Nanobody designs against a Burkholderiales helix-turn-helix protein

The starting design was a 118-residue nanobody (VHH), which sat across the N-terminal helix of a helix-turn-helix domain-containing protein from Burkholderiales and a neighboring stretch of helix and loop.

Target sequence: MSASKPIVTSAIEAAGGPSVVARRLKVSVQAACFWRDGERLFPEKHGAELESACGGKYTRKDMWPDEWQTIWPELGEPEPVTQAGAL

Starting nanobody: QVQLVESGGGLVQAGGSLRLSCVVSGSIDNVILQGWYRQAPGKQRELVAAIVRHDVIFYVDSVKGRFTISKDNAKKTVYLQMNSLKPEDTADYFCNLHEGGYGTLNVWGQGTQVTVSS

Predicted starting complex, target first:
Amino acid sequence: MSASKPIVTSAIEAAGGPSVVARRLKVSVQAACFWRDGERLFPEKHGAELESACGGKYTRKDMWPDEWQTIWPELGEPEPVTQAGAL
Amino acid sequence: QVQLVESGGGLVQAGGSLRLSCVVSGSIDNVILQGWYRQAPGKQRELVAAIVRHDVIFYVDSVKGRFTISKDNAKKTVYLQMNSLKPEDTADYFCNLHEGGYGTLNVWGQGTQVTVSS
């Protein structure tokens, strides 16, 4: 499954650039630069941390628009329902 | 609800130009990405160009300097100006819109064929 390169690039820039992302994600600056430049696919395991690093400006749903339901089915769950008898 | 309709495809000689249009209908809020993708027979759909949140414009390396993505918010239309066309640009071109938020939507158009003859 491959992340959206344009959205990953935008998320890295919104987080403060490759050096900031590398520090937050505990990866090399070179890896973060490859992701920013679209030269390497951004891995799913770092999705939540990049989302947090950019303050939620770009979410995992945004980064994997076609695949997020498979990768994180919990993100499709409605809020716990107080309306059990509403329908 | 949100629908995308592409137009402007066709047959053109190598070195020629085409301009694709993508009209957005319906209510759109919190647009994260508007872009163009293409798919040649037997290949996977690939990104061509995108606008992310009105700020960042992306192009795949093979089209840089030849293609220009733009939008007209008043007409709710996204354009792809394709210059210096090559036979390898031959594909179905699809407009895409990704709307963020709780009800996240990823919408595709029906596609418009571009054929570049050598």

All structures were computed, and every outcome reflects a predicted interface rather than a measured affinity. Numbering is sequential along each chain, not by an antibody scheme.

The nanobody's Leu33, Leu47, Ala50, Val52 and Phe58 surrounded the target's Pro6. Ile32 in CDR1 rested on the target's Ile7, Tyr58 and Asp62. In CDR3, His98 and Asn106 lay against the target's Pro65 and hydrogen-bonded to its Asp62 and Asp66, respectively.

Each mutant was made from, and compared with, the best design so far, called the reference. Mutated residues always belong to the nanobody, and the residues they touch belong to the target.

Mutant 1. Arg53 to Ile and Phe58 to Val in CDR2 were combined with Tyr102 to Leu in CDR3. Arg53 had rested on the target's Tyr58, Phe58 had covered Pro6 and Thr9, and Tyr102 had grazed Lys61 and Glu79. Predicted affinity was lower, and no reliable pose emerged. Valine may have been too short to replace the ring over Pro6, though any of the three mutations could have been responsible.

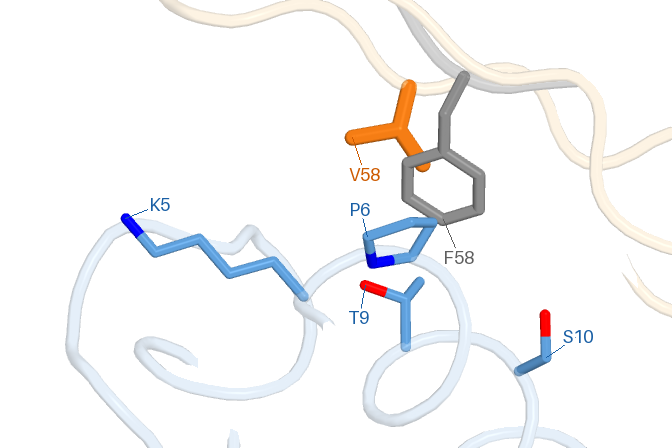
Phe58 to Val near the target's Lys5, Pro6, Thr9 and Ser10, with the old side chain gray, the new one orange and target residues blue. The close-ups each come from a single predicted structure, whose polar contacts are dashed; the text goes by what most predictions agree on, which may be fewer bonds.

Mutant 2. Val52 became His, Arg53 became Tyr and Thr104 became Lys. Val52 had touched the target's Pro6 and Tyr58, Arg53 the same tyrosine, and Thr104 Lys61. The set was expected to hurt badly, and the model could not place the nanobody with confidence. Two adjacent rings may have crowded CDR2, and a lysine near Lys61 could have added repulsion.

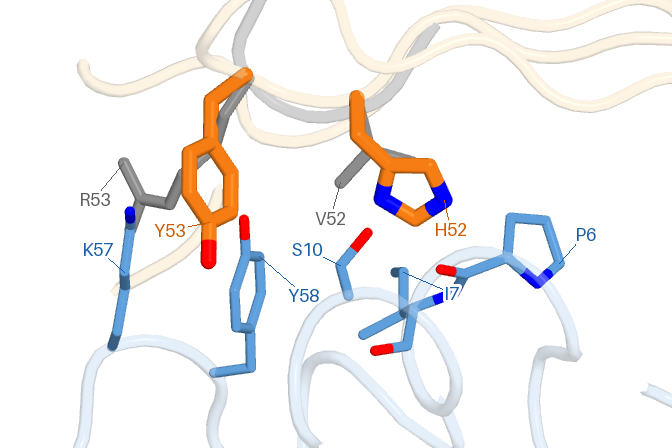
Val52 to His and Arg53 to Tyr, overlaid on the earlier pose, with the target's Pro6, Ile7, Ser10, Lys57 and Tyr58.

Mutant 3. Leu33 to Thr and Phe58 to Ile altered two residues lying on the target's Pro6, which had also reached Ile7 and Thr9, respectively. The pair was expected to reduce affinity. The pose was uncertain, but both replacements were smaller and beta-branched, and plausibly left the proline less well covered.

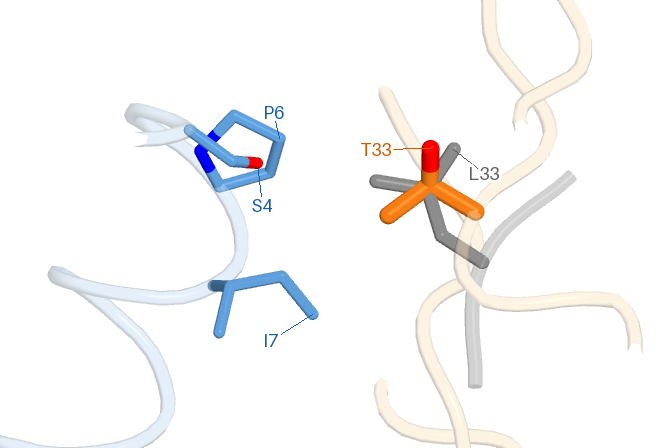
Leu33 to Thr beside the target's Ser4, Pro6 and Ile7.

Mutant 4. The only mutation was Val52 to Tyr, at a position nestled against the target's Pro6 and Tyr58. Predicted affinity fell sharply, and no dependable pose was found. A space suited to valine probably could not accept a large ring.

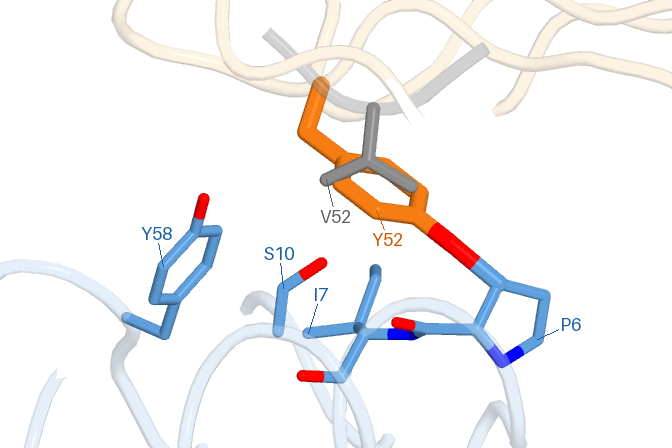
Val52 to Tyr among the target's Pro6, Ile7, Ser10 and Tyr58.

Mutant 5. Asp29 in CDR1 was changed to Ser, and Tyr102 to Pro. Asp29 had no lasting partner, and Tyr102 had only brushed the target's Lys61 and Glu79. The pair was expected to help, and this mutant became the reference. Neither new residue held a steady contact, and Arg53 now lay near the like-charged Lys57 of the target, so the contacts did not explain the gain. Proline may have restrained CDR3.

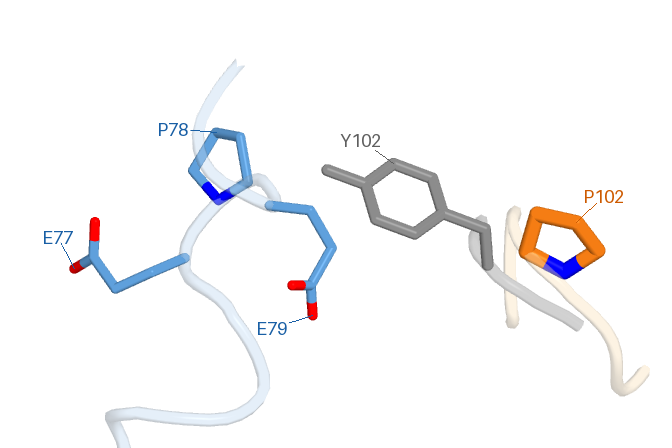
Tyr102 to Pro near the target's Glu77, Pro78 and Glu79.

Mutant 6. Val56, a CDR2 residue in faint contact with the target's Ser10, was replaced by Pro. Predicted affinity was higher, so the mutation was carried forward. Pro56 made no steady contact itself, but neighboring Ile57 now rested on the target's Pro6 and Thr9. Proline restricts the backbone and may have set the loop in a more favorable shape.

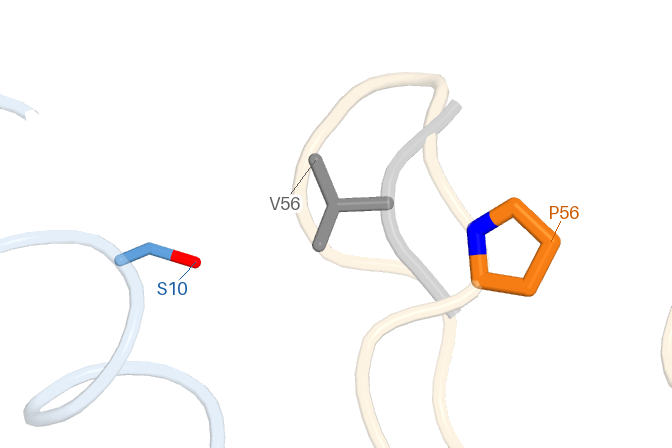
Val56 to Pro next to the target's Ser10.

Mutant 7. This mutant carried Ile28 to Thr, Phe58 to Trp and Gly100 to Leu. Ile28 had been out of steady contact, Phe58 had lain on the target's Pro6, and Gly100 had scarcely reached Asp62. Together they were expected to enhance affinity, and all three were kept. Trp58 spanned Pro6 and Thr9, while Leu100 settled against Lys61, Asp62 and Pro65.

The pose shifted as well. Ile32 traded the target's Tyr58 for Pro65, Val52 traded Ser10 for Ile7, Leu33 left Ile7, and Arg53 gained a backbone hydrogen bond with Tyr58. The two larger side chains probably buried more surface, although no mutation could be credited alone.

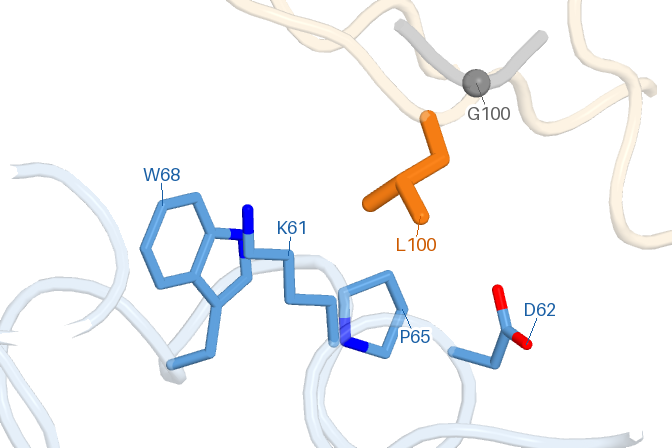
Gly100 to Leu, with the old nanobody overlaid on the new pose, near the target's Lys61, Asp62, Pro65 and Trp68.

Mutant 8. Thr28 was returned to Ile and Pro56 to Val, and Thr104 became Asn. Thr28 had no steady partner, Pro56 by now rested on the target's Ser10, and Thr104 skimmed Pro65 and Asp66. Predicted affinity was much lower. Asn104 formed hydrogen bonds to Asp66 and the Pro65 backbone, while Val56 only grazed Ser10 and Tyr58. Losing the proline may have outweighed the new bonds, which would fit mutant 6.

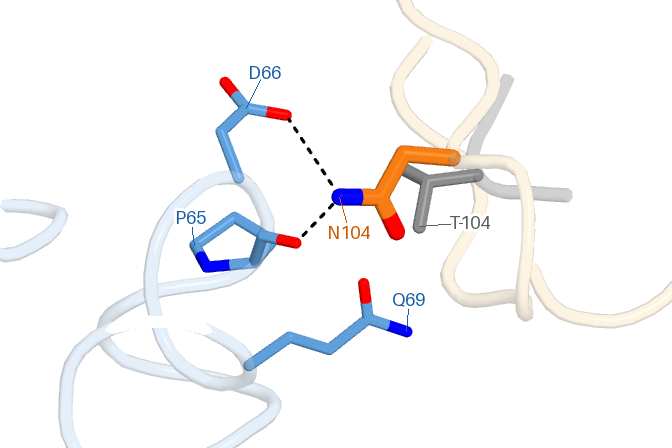
Thr104 to Asn beside the target's Pro65, Asp66 and Gln69.

Mutant 9. Pro56 to Val was paired with His98 to Lys. The proline had touched the target's Ser10, and the histidine had lain on Pro65 while hydrogen-bonding to Asp66. This was expected to reduce affinity greatly. Both new residues made only glancing contacts, and Leu33 lost Pro6. Despite its positive charge, the flexible lysine formed no salt bridge with Asp66, though its cost could not be separated from that of removing the proline.

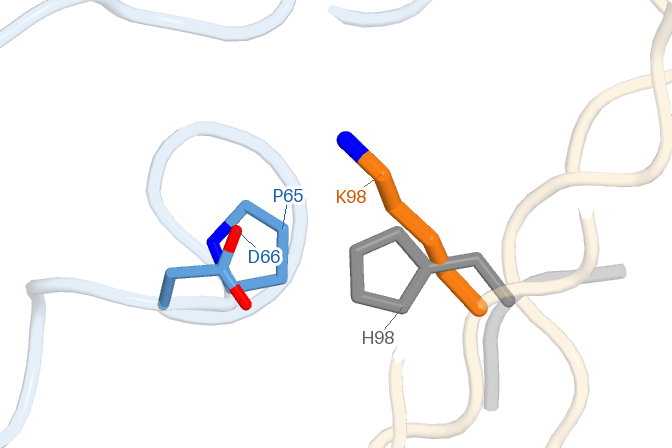
His98 to Lys facing the target's Pro65 and Asp66.

Mutant 10. The mutations were Ile32 to Leu and Arg53 to Asn. Ile32 had bridged the target's Ile7 and Pro65, and Arg53 had a salt bridge with Asp62 besides its backbone hydrogen bond with Tyr58. A large drop in affinity was predicted, with no trustworthy pose. Short, neutral asparagine could not replace the salt bridge, and leucine's different branching may also have fitted poorly.

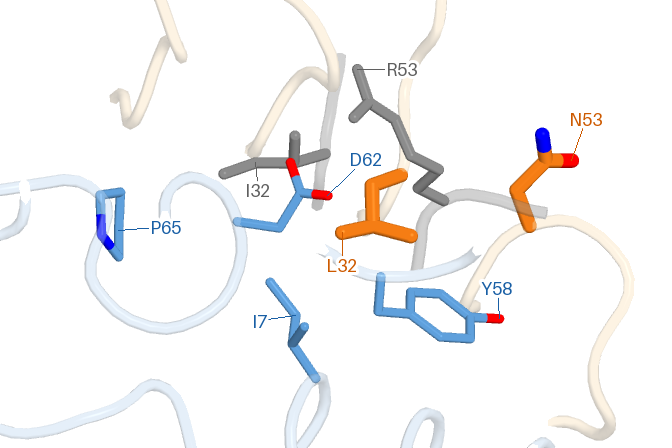
Ile32 to Leu and Arg53 to Asn, with the target's Ile7, Tyr58, Asp62 and Pro65.

Mutant 11. Val52, then against the target's Pro6 and Ile7, became Ser, and His98, at Pro65 and Asp66, became Tyr. The combination was expected to hurt severely, and the nanobody's placement was unresolved. Serine offered little nonpolar surface, and tyrosine may have been too long to reproduce the histidine's hydrogen bond.

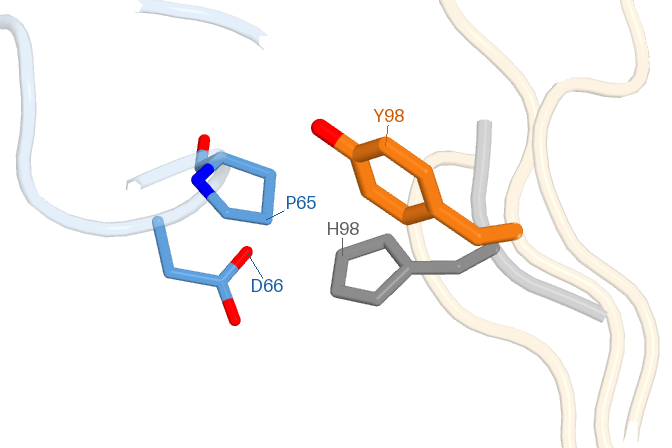
His98 to Tyr, overlaid on the earlier pose, beside the target's Pro65 and Asp66.

Mutant 12. Leu33 to Ile, Val52 to Thr and Arg53 to Asn were made together. The old residues had touched the target's Pro6, its Pro6 and Ile7, and its Tyr58 and Asp62, respectively. Predicted affinity was far lower, and no convincing pose was obtained. Threonine resembles valine in shape but may have brought a hydroxyl into a nonpolar spot. As in mutant 10, the arginine needed for the salt bridge was also gone.

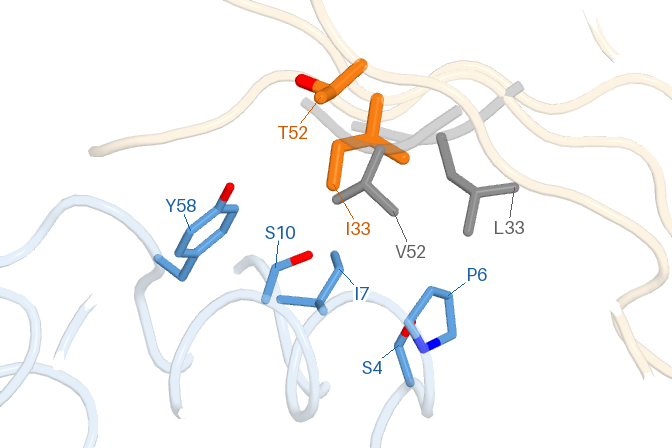
Leu33 to Ile and Val52 to Thr near the target's Ser4, Pro6, Ile7, Ser10 and Tyr58.

Mutant 13. Ile32 to Ala accompanied Pro56 to Val, replacing the residues that lay on the target's Ile7 and Pro65 and on its Ser10. These were expected to reduce affinity substantially. The pose was indeterminate, but alanine probably left a gap between the two target segments while valine loosened CDR2.

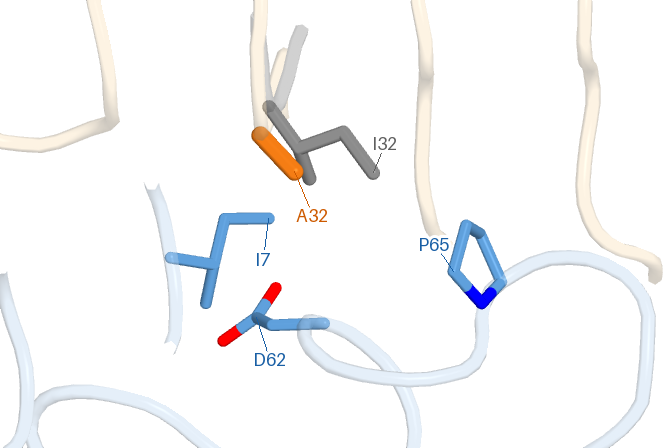
Ile32 to Ala near the target's Ile7, Asp62 and Pro65.

Mutant 14. Leu100, which fitted against the target's Lys61, Asp62 and Pro65, was changed to Phe. This single mutation was expected to hurt a great deal, and the complex could not be modelled reliably. The site apparently suited a branched aliphatic side chain better than a broad, rigid ring.

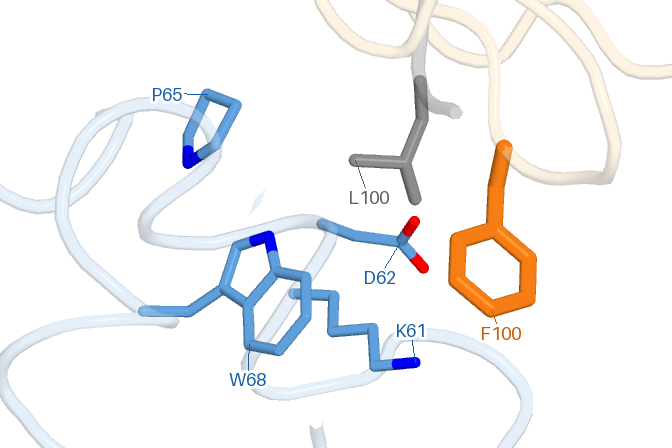
Leu100 to Phe among the target's Lys61, Asp62, Pro65 and Trp68.

Mutant 15. Leu33 became Glu, Gln34 became Leu and Ile57 became Thr. Only Leu33 had a steady contact at this stage, with the target's Pro6. Predicted affinity was higher, making this the new reference. Glu33 kept Pro6 and added a hydrogen bond to Ser4, while Leu34 and Thr57 had no lasting partners. The pose shifted, with Ile32 leaving Ile7 for Asp62. Glutamate seemed to offer both a carbon stem for the proline and a polar tip for the serine.

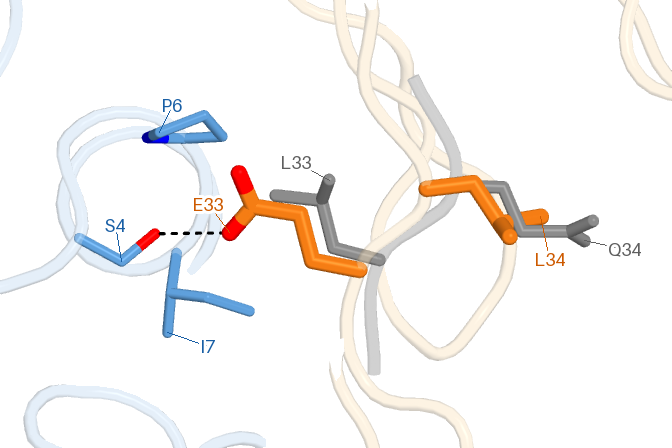
Leu33 to Glu and Gln34 to Leu, with the target's Ser4, Pro6 and Ile7.

Mutant 16. Glu33, which touched the target's Pro6 and hydrogen-bonded to Ser4, was reverted to Leu on its own. The reversion was expected to reduce affinity steeply. Leucine retained Pro6 but could not bond to Ser4. Val52 picked up the target's Tyr58, and Arg53 no longer lay closely against Asp62. This isolated Glu33 as important to the reference, probably through its hydrogen bond.

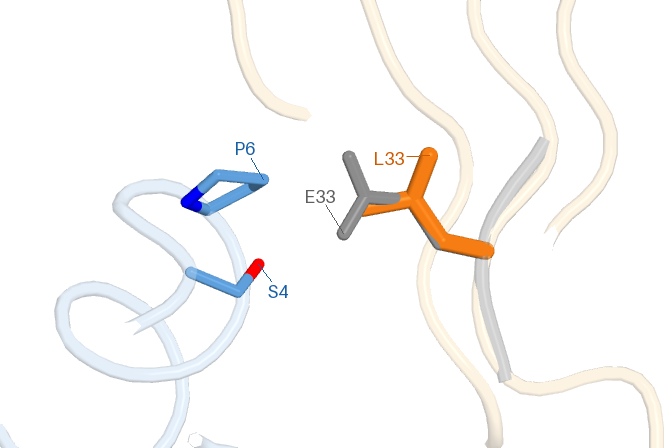
Glu33 to Leu, with the old nanobody overlaid on the new pose, beside the target's Ser4 and Pro6.

Mutant 17. Ala50 to Gly was combined with Val52 to Phe. Both old residues had touched the target's Pro6, and Val52 also Ile7. Predicted affinity dropped far below that of the reference. Phe52 kept both contacts, but Gly50 and Leu47 lost Pro6, Trp58 lost Thr9, and Glu33 lost its bond to Ser4. New hydrogen bonds from Thr28 to the target's Leu87 backbone and from Thr104 to Asp66 did not compensate. The ring probably pushed its neighbors away, even with alanine's methyl removed.

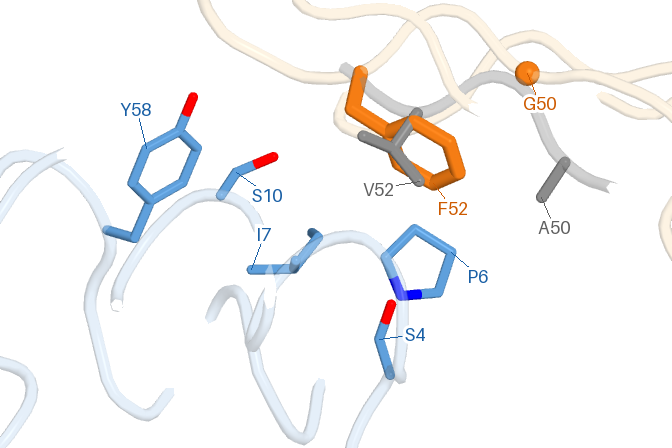
Val52 to Phe and Ala50 to Gly around the target's Ser4, Pro6, Ile7, Ser10 and Tyr58.

Mutant 18. Leu100 to Phe was made in the current reference, where the leucine rested on the target's Lys61 and Pro65. It was expected to hurt, though less than in mutant 14. Phe100 kept Lys61 but exchanged Pro65 for Glu79. Ile32 regained Ile7, and Arg53 lost its close packing against Asp62. The ring seemed unable to occupy the leucine's place beside the proline.

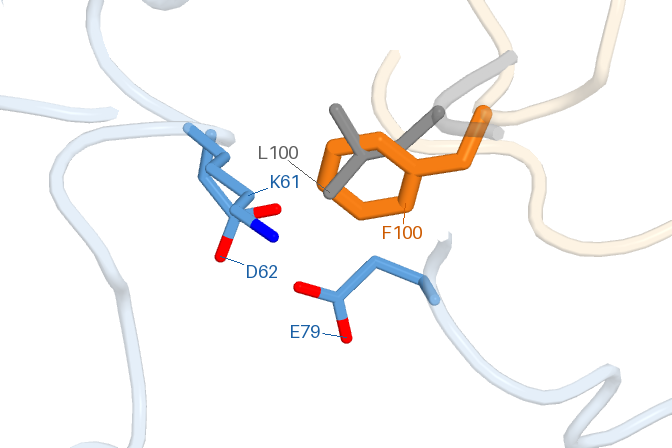
Leu100 to Phe, with the old nanobody overlaid on the new pose, near the target's Lys61, Asp62 and Glu79.

The best design overall was mutant 15, which accumulated the mutations of mutants 5, 6, 7 and 15. Its predicted affinity was far higher than that of the starting design, and its interface was modelled with confidence.

Final nanobody: QVQLVESGGGLVQAGGSLRLSCVVSGSTSNVIELGWYRQAPGKQRELVAAIVRHDPTWYVDSVKGRFTISKDNAKKTVYLQMNSLKPEDTADYFCNLHELGPGTLNVWGQGTQVTVSS

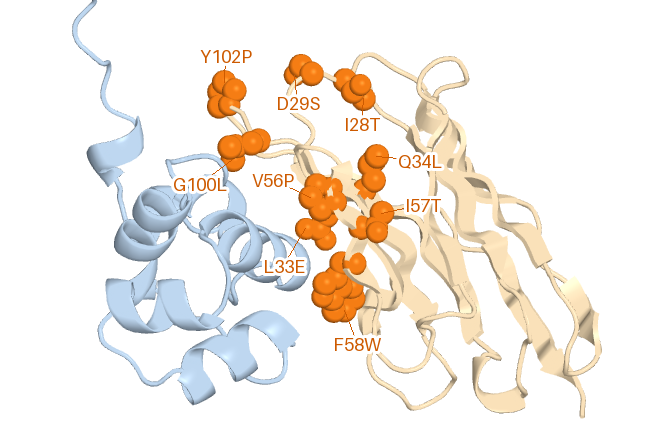
The final complex, with the target pale blue, the nanobody pale orange and side chains that differ from the start as orange spheres.

The predictions favored a close-fitting enclosure for the target's Pro6, built from the nanobody's Leu47, Ala50, Val52 and Trp58. Position 52 suited a small, nonpolar side chain, and position 58 a broad aromatic one that also reached Lys5 and Thr9. At the rim, they favored Glu33 bonding to the target's Ser4, and Pro56 beside Ser10, probably for its backbone shape.

Around the target's Pro65, they favored aliphatic Ile32 and Leu100, supported by polar contacts from Arg53 to Asp62, His98 to Asp66, Thr104 to the Pro65 backbone and His54 to the Lys57 backbone.

The clearest things to avoid were a bulky ring at position 52 or 100, and leucine in place of Glu33 or valine in place of Pro56. Polar residues at 52, smaller residues at 58 and replacements of Ile32, Arg53 or His98 were also disfavored, but were tested only alongside other mutations.